Designing a minibinder against bacterial MsrB

Target, the bacterial peptide methionine sulfoxide reductase MsrB: MREPTGSYNRPSDEELKKRLTARQYDVMCNNGTEAPYSSEYWDSDAEGIYVNAVTGEPLFTSYDKFSSGCGWPSFSKPIDEASIREKNDTSHGMVRTEVRSTGGDFHLGHVFTDGPEERGGLRYCINGAAIRFIPREDIEVEGYSYLLPYLKSREREAENKK

Starting binder, 87 residues: MEEEVRAIVRRILSRYEGEVAEGLREVGERLVRAVRERGADPTSDEVYREMYLFGREKGIPLASSFLDMLLYWVEEEKEEEERRRRQ

Modelled complex:
Amino acid sequence: MREPTGSYNRPSDEELKKRLTARQYDVMCNNGTEAPYSSEYWDSDAEGIYVNAVTGEPLFTSYDKFSSGCGWPSFSKPIDEASIREKNDTSHGMVRTEVRSTGGDFHLGHVFTDGPEERGGLRYCINGAAIRFIPREDIEVEGYSYLLPYLKSREREAENKK
Amino acid sequence: MEEEVRAIVRRILSRYEGEVAEGLREVGERLVRAVRERGADPTSDEVYREMYLFGREKGIPLASSFLDMLLYWVEEEKEEEERRRRQ
Repeated sequence: MREPTGSYNRPSDEELKKRLTARQYDVMCNNGTEAPYSSEYWDSDAEGIYVNAVTGEPLFTSYDKFSSGCGWPSFSKPIDEASIREKNDTSHGMVRTEVRSTGGDFHLGHVFTDGPEERGGLRYCINGAAIRFIPREDIEVEGYSYLLPYLKSREREAENKK
Repeated sequence: MEEEVRAIVRRILSRYEGEVAEGLREVGERLVRAVRERGADPTSDEVYREMYLFGREKGIPLASSFLDMLLYWVEEEKEEEERRRRQ
């Protein structure tokens, strides 16, 4: 990563309630889970990046997205492991690992070890309400030019493995 | 409750084929059996853990995702039943 990412701070709860839809707030602030297959992203093949819906912190690329058949967006790895915090989920018999954003401490979803081995064996199962998609062609306009070298590298990797 | 779980399992499985569907069916049938035979609560933490560990032991891909979807809709079904009783 060439440019250091800036600080991604959590706005006040009042601001969050104003900015977020009820679904986004429930997922990101109350650890809710959106309904399976309800996100516009769960089966999307569009090229680009997925950023934190509140802070804009880059979290995942489309090149790490894969179809798992589950009802939520699935990724094999984050853009930067430092952007993600893992936490033991005390629900569901304590067998799941929650994933939160480091910036702003927002709930994102969970990570599982049943992902494709050729991609590293991990599956980040992310609520679509917690992310926002930035299309590849909008990367520069949206202020993410510093990620272009990384994205070009991922594009070449994806092409070579196909 | 057995019938609702069975219907939900069938609905989820319709999205899968081949060996993946076969493995997920095994997890789903195990859950339905637990509900039918020992009155297991399909929304309890203990039952979730049991089914999760079974899927992991057997190497069934996507078992955790399957269980998360199943639990979501079973919980919704229970909440809907509760709302109907309160009317």

The site is mostly loops: target P36 and Y37, the stretch from S68 to W72, and another from H92 to V95. Strand residues R96, F112 and R123 and loop residue D114 also take part. The binder meets them mainly with helices 3 and 4 and the loop between them, helped by positions 15 and 16. Nothing here was tested at the bench: all structures and effects on binding are computed. Each mutant is built on the best design so far, the current lead.

The first mutant has R to H at position 15, Y to F at position 48 and M to E at position 69. R15 in helix 1 hydrogen-bonds to target Y37, Y48 in helix 3 lies against target H92, V95 and R96, and M69 in helix 4 touches target P36, Y37, C70 and W72. Predicted binding is improved, and this becomes the lead. H15 still rests on Y37 without the hydrogen bond, and F48 only grazes H92. E69 gives up C70 but hydrogen-bonds to Y37 and the backbone of target G71, while binder Y52 and L67 pick up target M94. The new polar anchoring may outweigh hydrogen bonds lost elsewhere, though no substitution is tested alone.

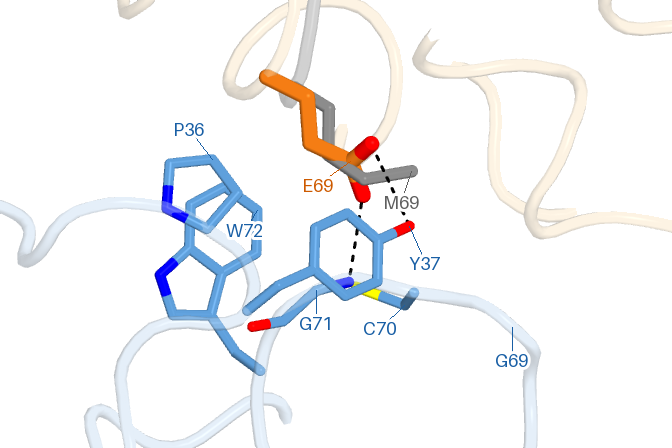
M to E at position 69 beside target P36, Y37, G71 and W72, with the old side chain gray, the new one orange and the target blue. Here and below, any dashes link polar atoms that lie close in one sampled model; a bond that most other predictions lack is treated as absent in the text.

Next comes E to Y at position 69, replacing the glutamate that bonds to target Y37 and G71. It scores far below the lead, and no reliable binding pose emerges. A bulky ring probably cannot reproduce the carboxylate's hydrogen bonds in this space.

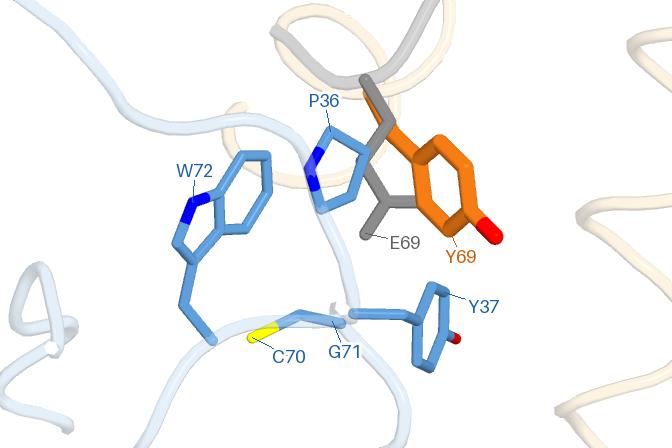
E to Y at position 69, with target P36, Y37, G71 and W72.

Another mutant pairs R to K at position 49 with L to F at position 62. R49 in helix 3 hydrogen-bonds to the backbone of target G93; L62, in a loop, sits against target S68 and R123 and bonds through its backbone to D114. The predicted effect is negative. F62 keeps the leucine's contacts, but K49 touches G93 without bonding, and binder Y52 and L67 lose target V95 and M94 respectively. The shorter lysine may hold this loop less well.

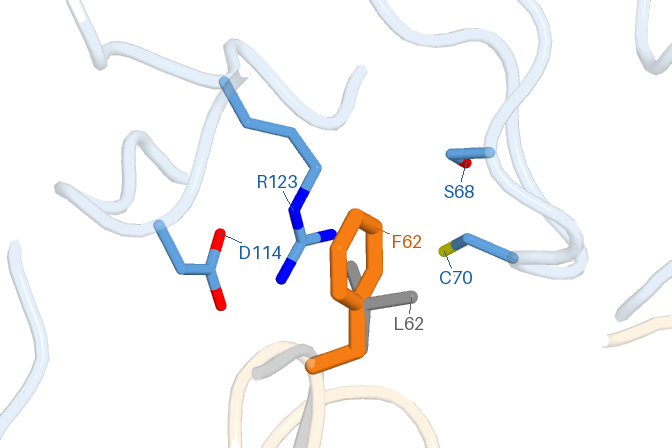
L to F at position 62, with target S68, D114 and R123.

W to F at position 73 changes a helix 4 residue that, in the lead, touches only target P36. This scores above the lead and replaces it. F73 reaches both P36 and Y37, suggesting that the smaller ring fits better against the pair.

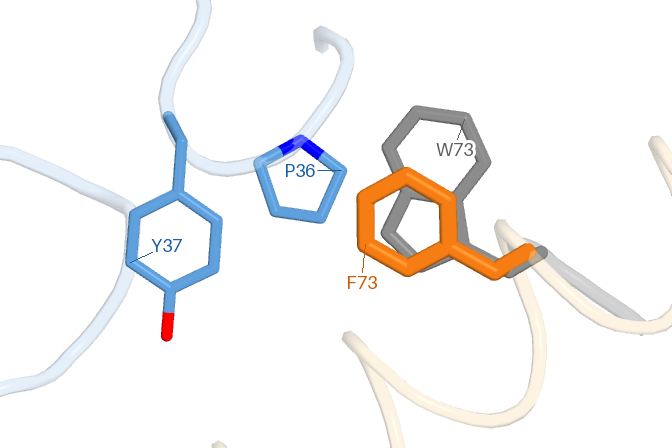
W to F at position 73, with target P36 and Y37.

D to S at position 45 is combined with E to W at position 69. D45 in helix 3 lies against target H92, and E69 bonds to target Y37 and G71. Predicted binding is sharply reduced, with no dependable pose. The result echoes that of tyrosine at 69, although the serine may contribute.

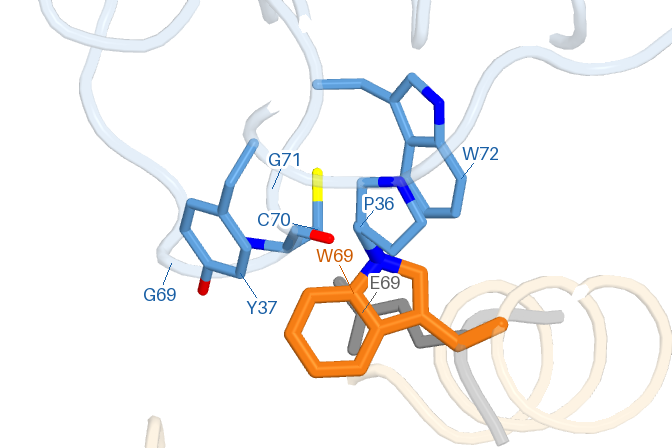
E to W at position 69, with target P36, Y37, G71 and W72.

The next mutant carries R to L at position 30, R to Q at position 56, P to A at position 61 and E to Q at position 81. Loop residue P61 brushes target D114; the others, in helices 2, 3 and 4, make no lasting target contact. The predicted effect is positive, and all are carried forward. A61 also just brushes D114, so the contacts do not explain the gain.

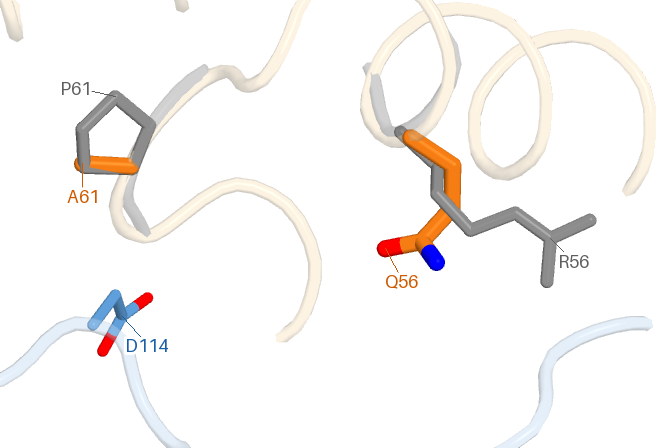
P to A at position 61 and R to Q at position 56, with target D114.

H to W at position 15 comes with Y to L at position 72. H15 rests on target Y37, and binder Y72 in helix 4 covers target E34, A35 and P36. The mutant scores far below the lead and cannot be placed with confidence. Tryptophan may crowd Y37, or branched leucine may fit the loop poorly.

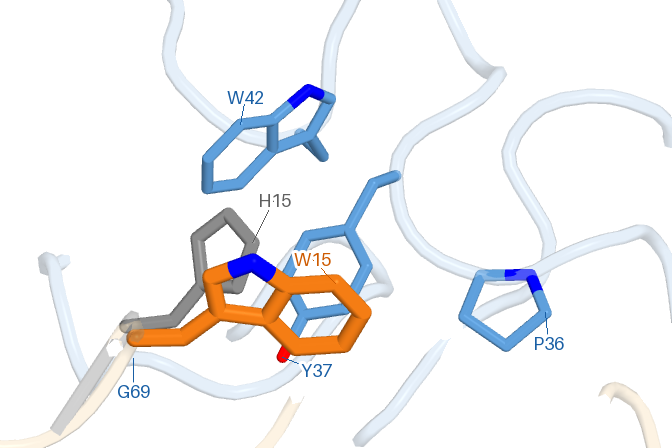
H to W at position 15, laid onto the earlier design's pose, with target P36, Y37, W42 and G69.

H to L at position 15 and L to G at position 62 alter the residue on target Y37 and the one on target S68 and R123. The predicted effect is strongly negative. L15 still touches Y37. G62 keeps the backbone bond to target D114 but loses the side-chain packing, and binder R49 loses its bond to target G93. Glycine plausibly leaves a gap and loosens the loop, though L15 may share the blame.

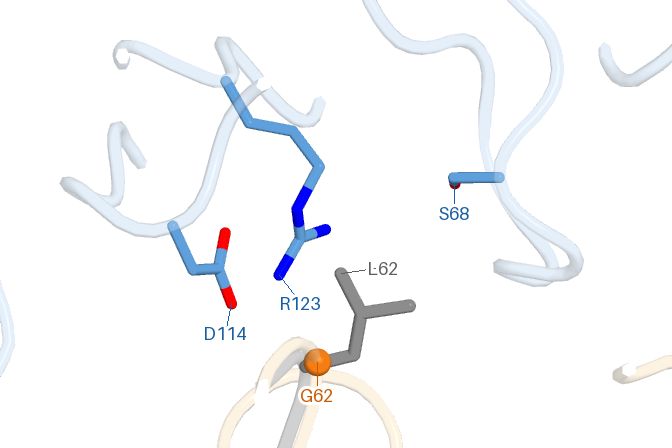
L to G at position 62, with target S68, D114 and R123.

F to I at position 48 is joined by K to R at position 58, both in helix 3. F48 only grazes target H92, and K58 has no stable target contact. Predicted binding is improved, making this the lead. I48 settles against target M94, while R58 still makes no steady contact. A branched hydrophobic side chain meeting methionine is the likelier explanation.

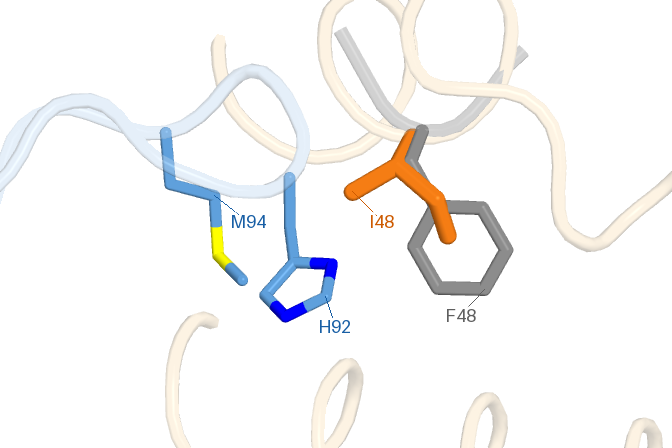
F to I at position 48, with target H92 and M94.

In helix 4, D to V at position 68 accompanies Y to M at position 72. D68 touches target W72 and forms a salt bridge with target R96, while binder Y72 lies on target A35 and P36. The pair scores above the lead and is kept. V68 stays on the tryptophan without the salt bridge, and M72 reaches target T33 and P36. Binder H15 gains target G69, and I48 gains H92. Nonpolar valine may suit the tryptophan face, and flexible methionine may follow the loop more closely.

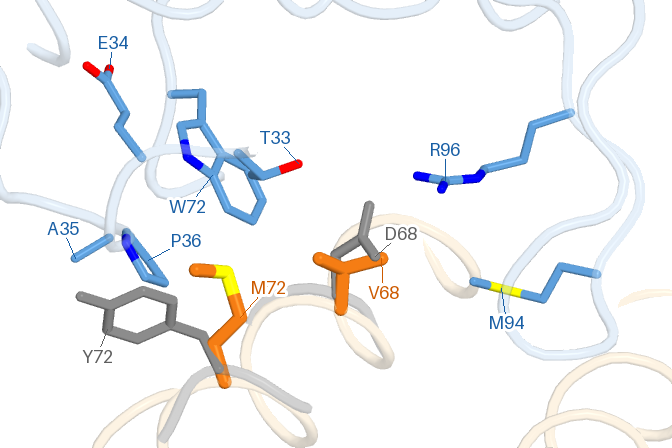
Y to M at position 72 and D to V at position 68, with target T33, P36, W72 and R96.

Another mutant has Y to F at position 16, R to Q at position 49 and S to L at position 65. Loop residue Y16 lies on target G69 and C70, R49 bonds to target G93, and S65 in helix 4 bonds to target R123. Predicted binding is greatly reduced, and the pose is unresolved. Each substitution removes or alters a polar group, and leucine adds bulk, so several causes are possible.

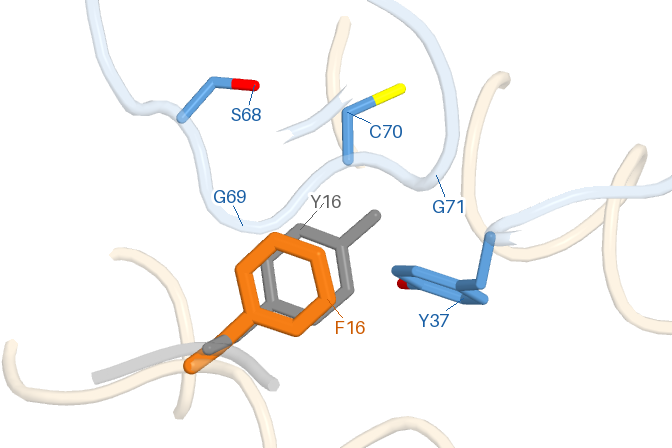
Y to F at position 16, laid onto the earlier design's pose, with target Y37, G69 and C70.

E to Y at position 69 returns on the current lead, where the glutamate still bonds to target Y37 and G71 and touches P36 and W72. It scores far below the lead. This time there is a pose: Y69 touches P36 and Y37 but loses target W72 and the hydrogen bonds. Binder H15, I48 and F73 also shed contacts, though M72 gains target A35. The ring appears both to forfeit the anchoring and to disturb the wider fit.

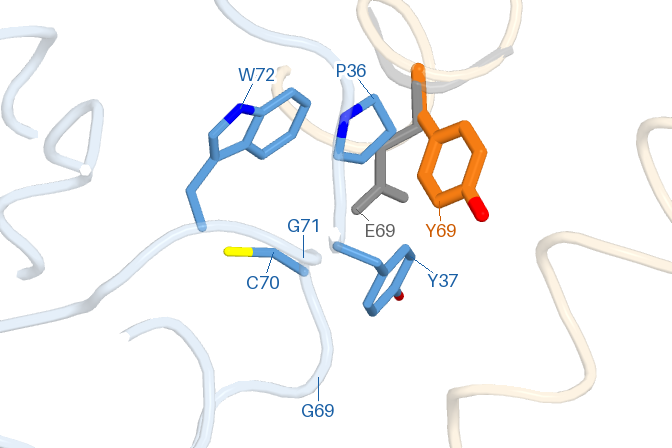
E to Y at position 69, with target P36, Y37, G69, G71 and W72.

L to A at position 62, E to F at position 69 and F to Y at position 73 come together. L62 lies on target S68 and R123, E69 bonds to target Y37 and G71, and F73 covers target P36 and Y37. The predicted effect is heavily negative, with no trustworthy pose. This fits the earlier losses with a ring at 69 or a tiny residue at 62, and says little about Y73.

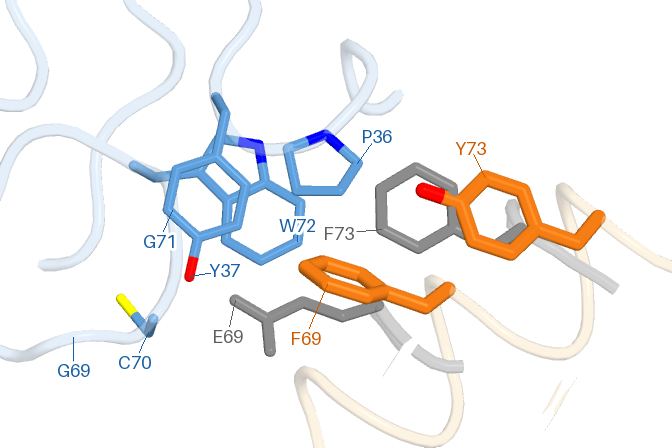
E to F at position 69 and F to Y at position 73, with target P36, Y37, G71 and W72.

Y to F at position 16 is then paired with Y to S at position 52. Y16 touches target G69 and C70; Y52 in helix 3 covers target M94 and V95 and bonds to the V95 backbone. Predicted binding is much reduced, and no clear pose is found. Serine is probably too short to do the work of Y52, but F16 also appeared in an earlier large loss.

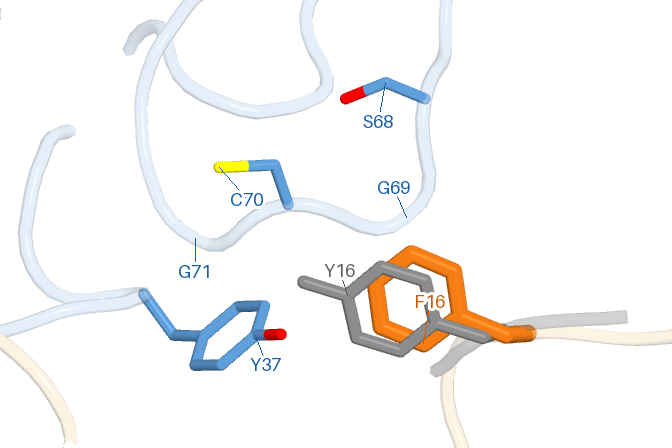
Y to F at position 16, laid onto the earlier design's pose, with target S68, G69 and C70.

The next mutant has Y to F at position 52, A to G at position 61 and E to D at position 69. Y52 bonds to target V95, A61 brushes target D114, and E69 bonds to target Y37 and G71. It scores far below the lead, without a credible pose. Aspartate keeps the charge but may lack the reach, phenylalanine has no hydroxyl to offer V95, and glycine may slacken the loop.

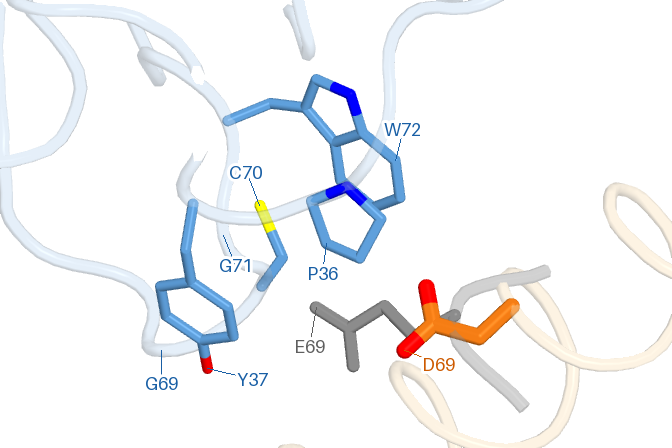
E to D at position 69, with target P36, Y37, G71 and W72.

The best design overall is the lead that gained V68 and M72. It scores far above the start, and its interface is predicted with confidence.

Final binder: MEEEVRAIVRRILSHYEGEVAEGLREVGELLVRAVRERGADPTSDEVIREMYLFGQERGIALASSFLVELLMFVEEEKEEQERRRRQ

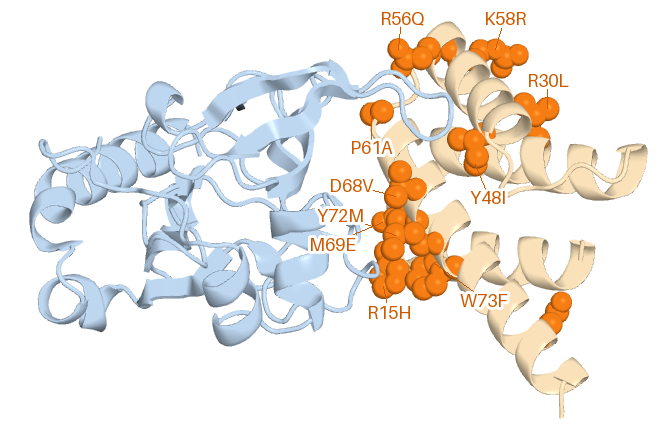
The final complex, with the target pale blue, the binder pale orange and side chains that differ from the start as orange spheres.

Against MsrB, the predictions favor glutamate at binder position 69, reaching target Y37 and the G71 backbone. Around it they favor moderately sized hydrophobic side chains: F73 on target P36 and Y37, M72 on target T33 and P36, V68 on target W72, and I48 on target H92 and M94. The salt bridge to target R96 appears dispensable. The best design also keeps binder R49 and Y52 bonded to the backbone of target G93 and V95, L62 and S65 against target R123, and H15 and Y16 by target Y37 and G69.

The predictions argue most clearly against aromatic residues at binder position 69. Aspartate there, very small residues at 62, tryptophan or leucine at 15, and replacements of Y16, R49 or Y52 are also disfavored, though each was seen only alongside other substitutions.